How can a binder grip a surface where greasy and aromatic side chains lie among polar backbone groups that need hydrogen-bond partners? That is the problem posed by this site on a BrnT family toxin from a Bryobacterales bacterium, and the binder is a 125-residue nanobody.

Target sequence: MSFVYEFEWDRSKASANVTKHAVDFKLAATVFKDPLAATIFDGDHSGDEQRWVTIGKDEDGRYILVVHTFQEVEPNRASVRIISARRPTKPEIAQYEETYQ

Starting nanobody: QVQLVESGGGVVQTGDSLMLSCTVSGHTSSIEAVGWFRQTPRKQREFVAAIHWTGGMTIYGNSVKGRFTVSRDNAKNMVYLRMNSLKPEDTAVYFCAVVPKGRLLRRRPSAFDYWGQGTQVTVSS

Folding the sequences together gives this model.
């Protein structure tokens, strides 16, 4: 049995994200299929709920930076709520592609 | 600096379960994540699983999804790898290692520092 992600998001936030960043949350969710995706805990924005940043390639091969939650609901299943998504900057892409400096 | 020591390896049979432990000591406040890799002779280290130190988000390698689980106990400074439904191809030396705070967790050895010395897991047919 494979590991399964279940995605959710606020519809009005998804619409605002397209307006602001030109990134569709449905496309952003495909980053979680990227075996090379990178993650980091978002301590600056983790108030009452914990948030992570994931950078990876979407199904079209383009980079997306996704801010999201994570909750393991079963050993093989996690719930992910997408909060925002945007194109990463060149330095952020470089961090994804390399391990030094 | 942090130091990591793996334990719990051994010889088991196909279909068995085994739990590995990684004891983490030193400056644990400087940890983003702890991960498990495995290596067979003449092959590169393969990513197995990792867990973020804060919040416990988990990530798994494709060859172990659904069979292995990673967990942590921050109060004991321990990270665990529960391996179920073991197969002969899981035979390897298993290493734990740290992603330092501020670095992205990636499924590559180059993202990790402070490697442990490894523990052997052998799965007999």
């Amino acid at each position: 049995m494979s590991f399964v992600y279940e995605f959710e998001w606020d519809r009005s936030k998804a619409s605002a994200n397209v307006t602001k960043h030109a990134v569709d949350f449905k496309l952003a969710a495909t980053v979680f299929k990227d075996p090379l995706a990178a993650t980091i805990f978002d301590g600056d924005h983790s108030g009452d709920e914990q948030r992570w940043v994931t950078i990876g390639k979407d199904e079209d091969g383009r980079y997306i930076l996704v801010v999201h939650t994570f909750q393991e609901v079963e050993p093989n299943r996690a719930s992910v709520r997408i909060i925002s998504a945007r194109r990463p900057t060149k330095p952020e892409i470089a961090q994804y592609e390399e391990t030094y400096q | 600096q942090v130091q990591l020591v793996e334990s719990g390896g051994g010889v088991v049979q196909t279909g068995d379960s085994l739990m590995l432990s990684c004891t983490v000591s030193g400056h644990t406040s400087s940890i983003e994540a702890v991960g498990w890799f495995r290596q067979t002779p003449r092959k590169q280290r393969e990513f197995v699983a990792a867990i973020h130190w804060t919040g416990g988000m988990t990530i798994y390698g494709n060859s172990v999804k659904g069979r292995f689980t990673v967990s942590r106990d921050n109060a004991k400074n321990m990270v665990y790898l529960r391996m179920n439904s073991l197969k002969p191809e899981d035979t390897a030396v298993y290493f734990c290692a740290v992603v330092p705070k501020g670095r992205l967790l990636r499924r590559r050895p180059s993202a990790f520092d402070y490697w442990g010395q490894g523990t052997q897991v052998t799965v007999s047919s």

All structures are computed, and each effect reflects a model's assessment of the interface rather than a measurement. Numbering runs sequentially along each chain, not by an antibody scheme. Each variant is made from the template, the best design so far.

## Variant 1: R103W

The binder's R103, in CDR3, grazes target I40. Would binding suffer with R103W?

Yes, it is predicted to suffer. Tryptophan rests against target Y100, but this apparently fails to make up for losing a flexible, charged side chain.

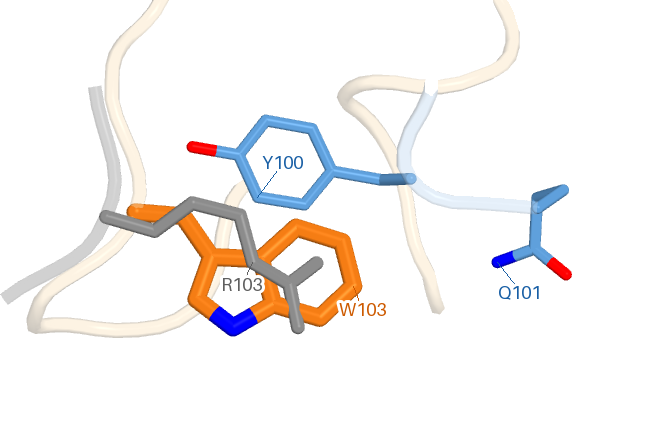
R103W near target Y100 and Q101, with the old side chain gray, the new one orange and target residues blue. Throughout, dashed lines are the polar contacts of just the one model drawn; the text follows the consensus of the predictions, so the two can differ.

## Variant 2: G56R

G56 in CDR2 lightly brushes target W52 and F70. How does G56R alter recognition?

Predicted recognition worsens sharply, and no reliable binding pose emerges. The loop may need glycine's small size or backbone freedom.

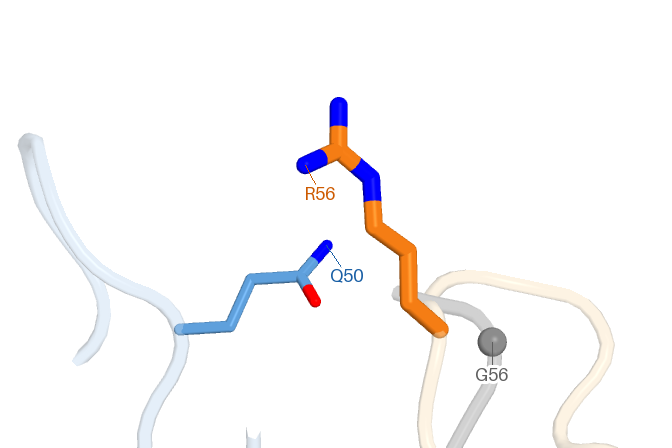
G56R beside target Q50.

## Variant 3: M57T+L104Q

M57 in CDR2 lies against target W52, H68 and F70, and L104 in CDR3 against target A38, I40 and Q95. Does M57T+L104Q make the binder stick better?

No, modelled binding is far worse, with the pose uncertain. Both mutations put polar groups into largely nonpolar contacts, so either could be responsible.

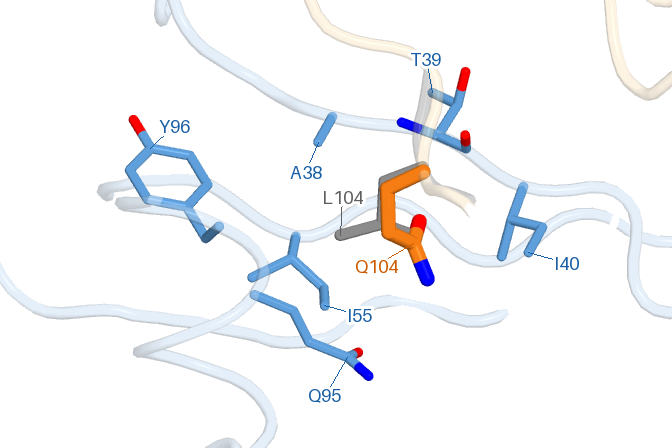
L104Q, overlaid on the template's pose, near target A38, I40, I55 and Q95.

## Variant 4: R107F

R107 in CDR3 leans on target P35 and hydrogen-bonds to the backbone of P35 and A37. Would R107F hurt binding?

Yes, predicted binding falls steeply, and the nanobody cannot be placed with confidence. A likely cause is that phenylalanine's side chain cannot donate hydrogen bonds.

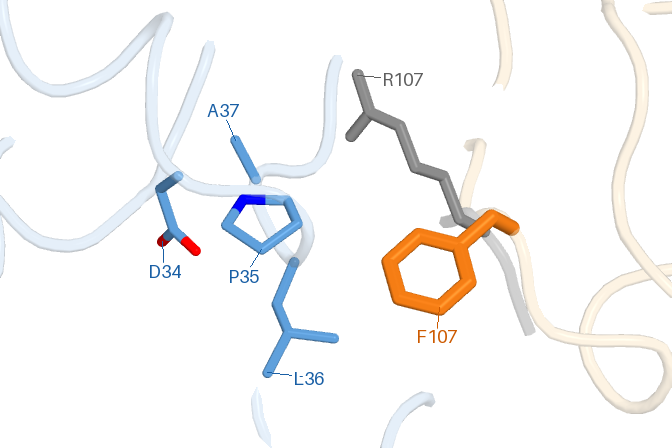
R107F beside target D34, P35, L36 and A37.

## Variant 5: I59F+R107H

I59 in CDR2 just reaches target T39, while R107 bonds to the backbone of target P35 and A37. What does I59F+R107H do to recognition?

It worsens in the prediction. F59 presses on target T39, H107 keeps only the bond to P35, and binder Y60 loses contact with target F3. Histidine's shorter reach may matter, though the two mutations are not separated.

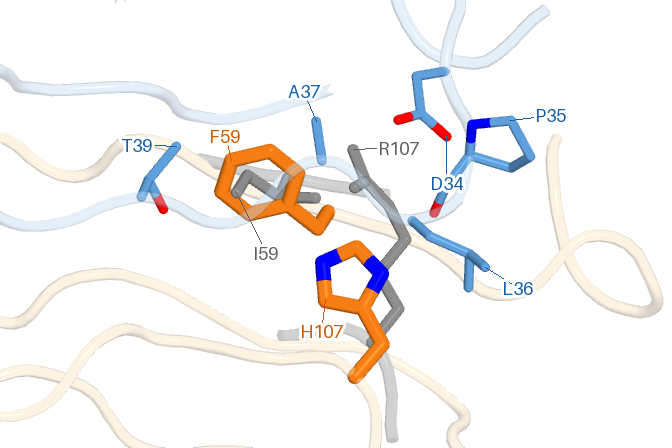
I59F+R107H near target P35, A37 and T39.

## Variant 6: G55V+T58I

In CDR2, G55 skims target Q50 and W52, and T58 skims target F70. Does G55V+T58I tighten the grip?

No, expected binding is much poorer, with no dependable pose. Valine may distort the loop, but T58I could also contribute.

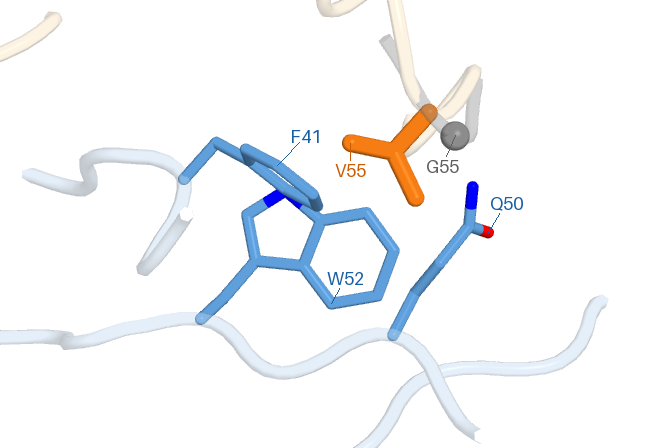
G55V, overlaid on the template's pose, near target F41, Q50 and W52.

## Variant 7: L104I

L104 nestles against target A38, I40 and Q95. If L104I were made, would binding suffer?

Yes, the predicted loss is large, and the pose becomes uncertain. Isoleucine is similarly greasy but branches closer to the backbone, suggesting that shape matters here.

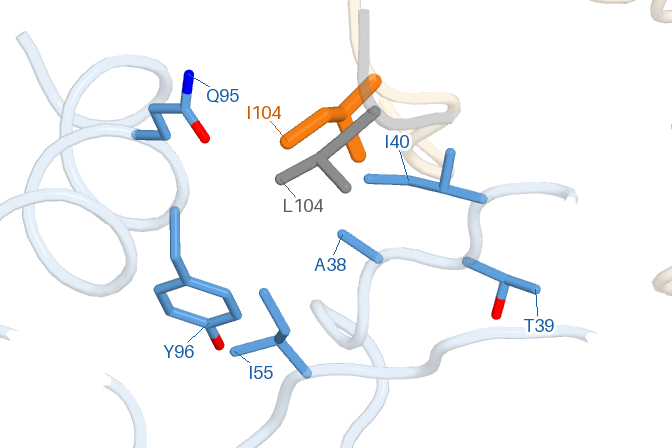
L104I among target A38, I40, I55 and Q95.

## Variant 8: G56L

G56 sits at the fringe of target W52 and F70. How does G56L change recognition?

Computed recognition is far worse, without a trustworthy pose. Charged and nonpolar replacements now fare alike, which points to a need for room or for glycine's backbone angles.

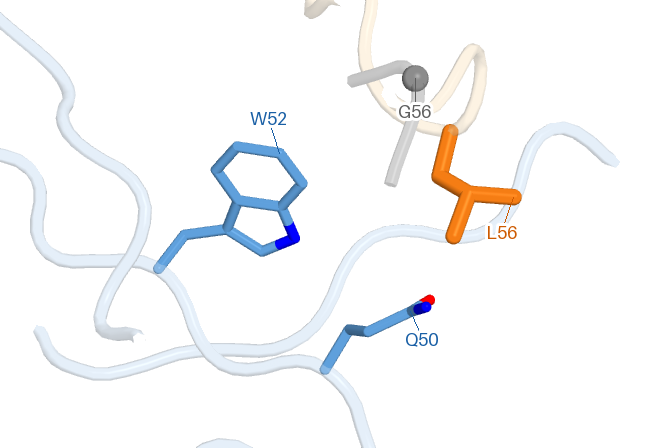
G56L beside target Q50 and W52.

## Variant 9: E32P

E32 in CDR1 contacts target I40 and hydrogen-bonds to the backbone of F41. Does E32P help the binder hold on?

No, predicted binding drops greatly, and the placement is unreliable. Proline cannot reproduce glutamate's hydrogen bonding and may also bend the loop.

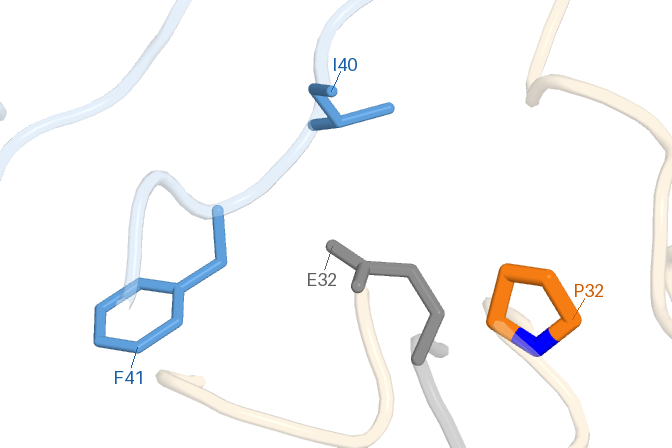
E32P beside target I40 and F41.

## Variant 10: I59N

I59 makes only glancing contact with target T39. Would I59N weaken binding?

No, binding is predicted to improve, and I59N enters the template. Asparagine also only grazes T39, so contacts do not explain the gain. A polar side chain may suit a spot with so little to bury.

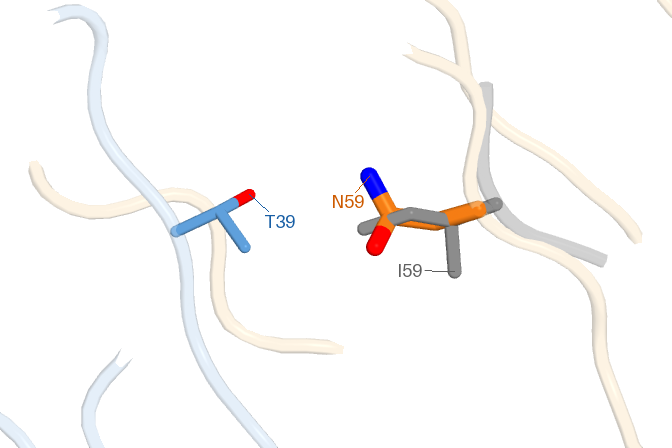
I59N beside target T39.

## Variant 11: R107L

In this template, R107 hydrogen-bonds to the backbone of target A37. How does R107L affect recognition?

Modelled recognition worsens. Leucine loses the bond and scarcely reaches target P35 and A37. Together with the phenylalanine and histidine variants, this suggests that arginine's length and polar tip are both useful.

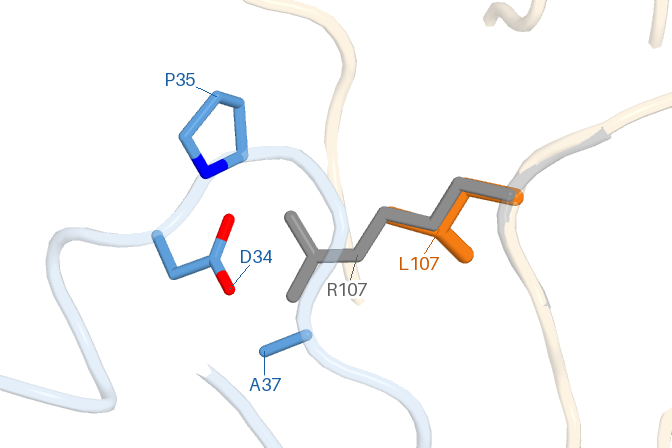
R107L near target D34, P35 and A37.

## Variant 12: H52F+L104F

The binder's H52, in CDR2, touches target T39, I40 and W52 and hydrogen-bonds to T39. L104 meets target A38, I40 and Q95. Does H52F+L104F make the binder stick better?

Yes, predicted binding improves, and both mutations join the template. F52 gives up the hydrogen bond but adds target F41, while F104 adds target T39 and I55. Binder R106 gains contact with target A38, and R107 loses its bond to A37. Broader nonpolar coverage probably helps, though neither ring can be credited alone.

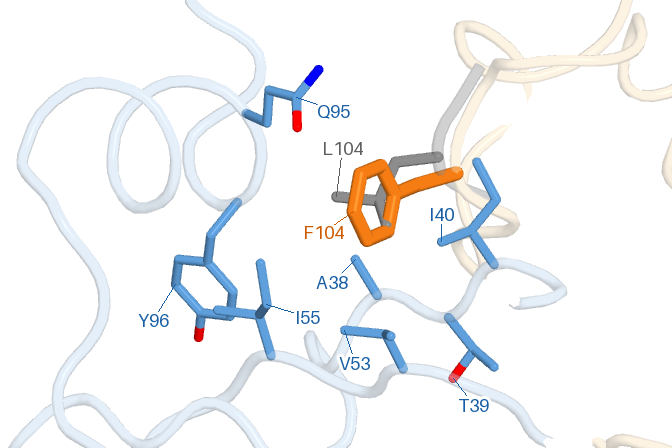
L104F among target A38, T39, I40, I55 and Q95.

## Variant 13: M57R

M57 now fits against target T39, W52, H68 and F70. Would binding suffer under M57R?

Yes, severely in the prediction, which yields no convincing pose. This largely aromatic patch probably accommodates neutral methionine more easily than a bulky charged group.

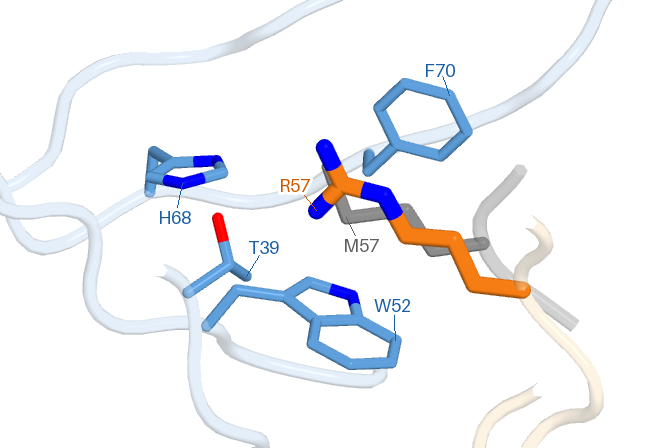
M57R among target T39, W52, H68 and F70.

## Variant 14: R106Q

R106 in CDR3 touches target A38, Y96 and E98, bonds to the Q95 backbone and forms a salt bridge with E98. How does R106Q alter recognition?

Computed recognition improves, so R106Q is carried forward. Glutamine stays against target A38 and bonds to the backbone of L36 and Y96. Binder R108 gains bonds to the backbone of target Y96 and E98, and R107 settles on target P35, although F52 loses target F41. The new network plausibly outweighs the lost salt bridge.

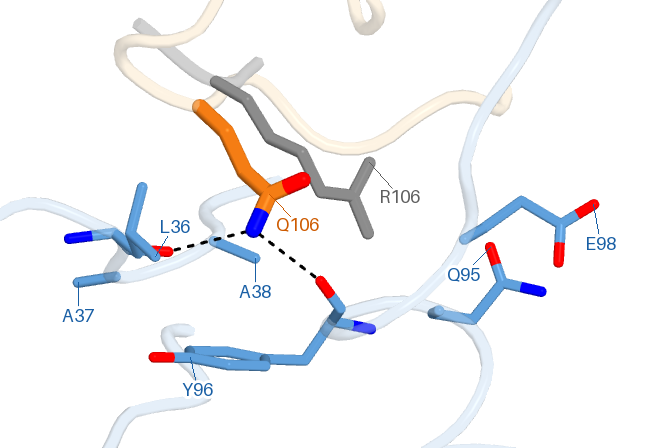
R106Q near target L36, A38, Y96 and E98.

## Variant 15: G56P+F104D

G56 borders target W52 and F70, while F104 covers target A38, T39, I40, I55 and Q95. Does G56P+F104D strengthen the hold?

No, expected binding is far worse, and the pose is in doubt. Proline could strain CDR2, and aspartate could bring charge into a greasy patch. Either might suffice.

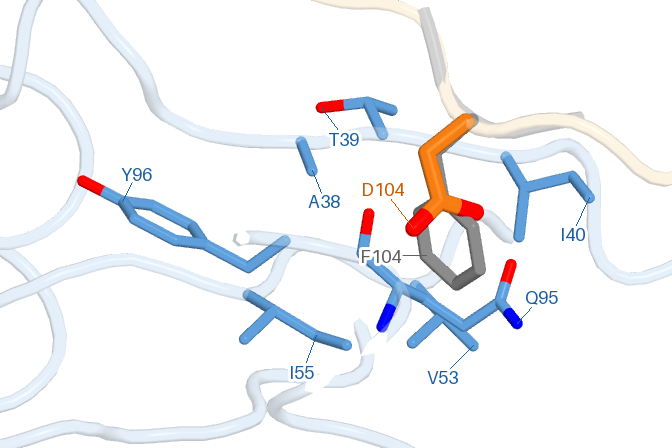
F104D, overlaid on the template's pose, near target A38, I40, I55 and Q95.

## Variant 16: F52I

The binder's F52 rests on target T39, I40 and W52. Would F52I cost any binding?

Yes, predicted binding declines. Isoleucine keeps target T39 and W52 but loses I40, while binder R108 trades its bond to target E98 for contact with L36. A flat ring seems to span this surface better.

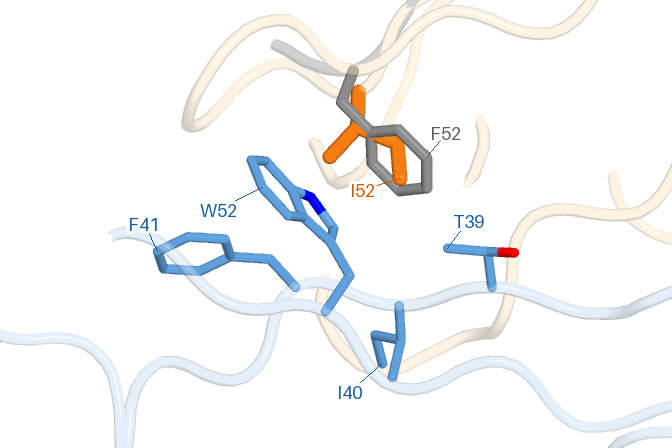
F52I near target T39, I40, F41 and W52.

## Variant 17: L105I

L105 in CDR3 shares a backbone-to-backbone hydrogen bond with target T39. What does L105I do to recognition?

Modelled recognition worsens greatly, although that bond survives. Binder F52 regains target F41, and R108 touches target L36 but loses its bond to E98. These modest shifts do not readily explain so large a drop; branching near the backbone may strain CDR3.

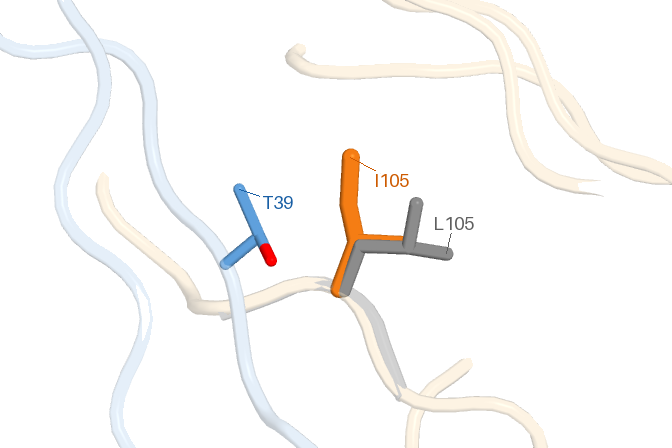
L105I beside target T39.

## The resulting design

Which design comes out best? Variant 14, carrying H52F+I59N+L104F+R106Q, has a confidently modelled interface and is predicted to bind far better than the starting nanobody.

Final sequence: QVQLVESGGGVVQTGDSLMLSCTVSGHTSSIEAVGWFRQTPRKQREFVAAIFWTGGMTNYGNSVKGRFTVSRDNAKNMVYLRMNSLKPEDTAVYFCAVVPKGRFLQRRPSAFDYWGQGTQVTVSS

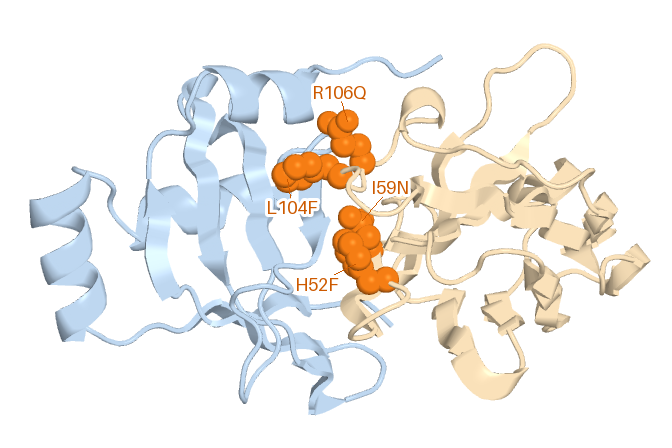
The final complex, with the target pale blue, the binder pale orange and the side chains of H52F+I59N+L104F+R106Q as orange spheres.

## What does this target want from a binder?

The predictions favor nonpolar cover over the target strand from A38 to F41 and its neighbours. The binder supplies this through phenylalanines at 52 and 104, introduced together, and through M57 against target W52, H68 and F70.

They also favor hydrogen bonds to the target's backbone: binder E32 to F41, L105 to T39, Q106 to L36 and Y96, and R108 to Y96 and E98. Around this core, the preferred binder residues are asparagine at 59 and arginine at 103 and 107. Binder T54 meets target F41, and framework Y60 and K65 meet target F3, but these positions are untested.

The predictions argue against replacing binder G56, putting proline at 32 or arginine at 57, and using isoleucine at 52, 104 or 105. Polar residues at 104 and valine at 55 also look unfavorable, though that evidence comes only from paired mutations.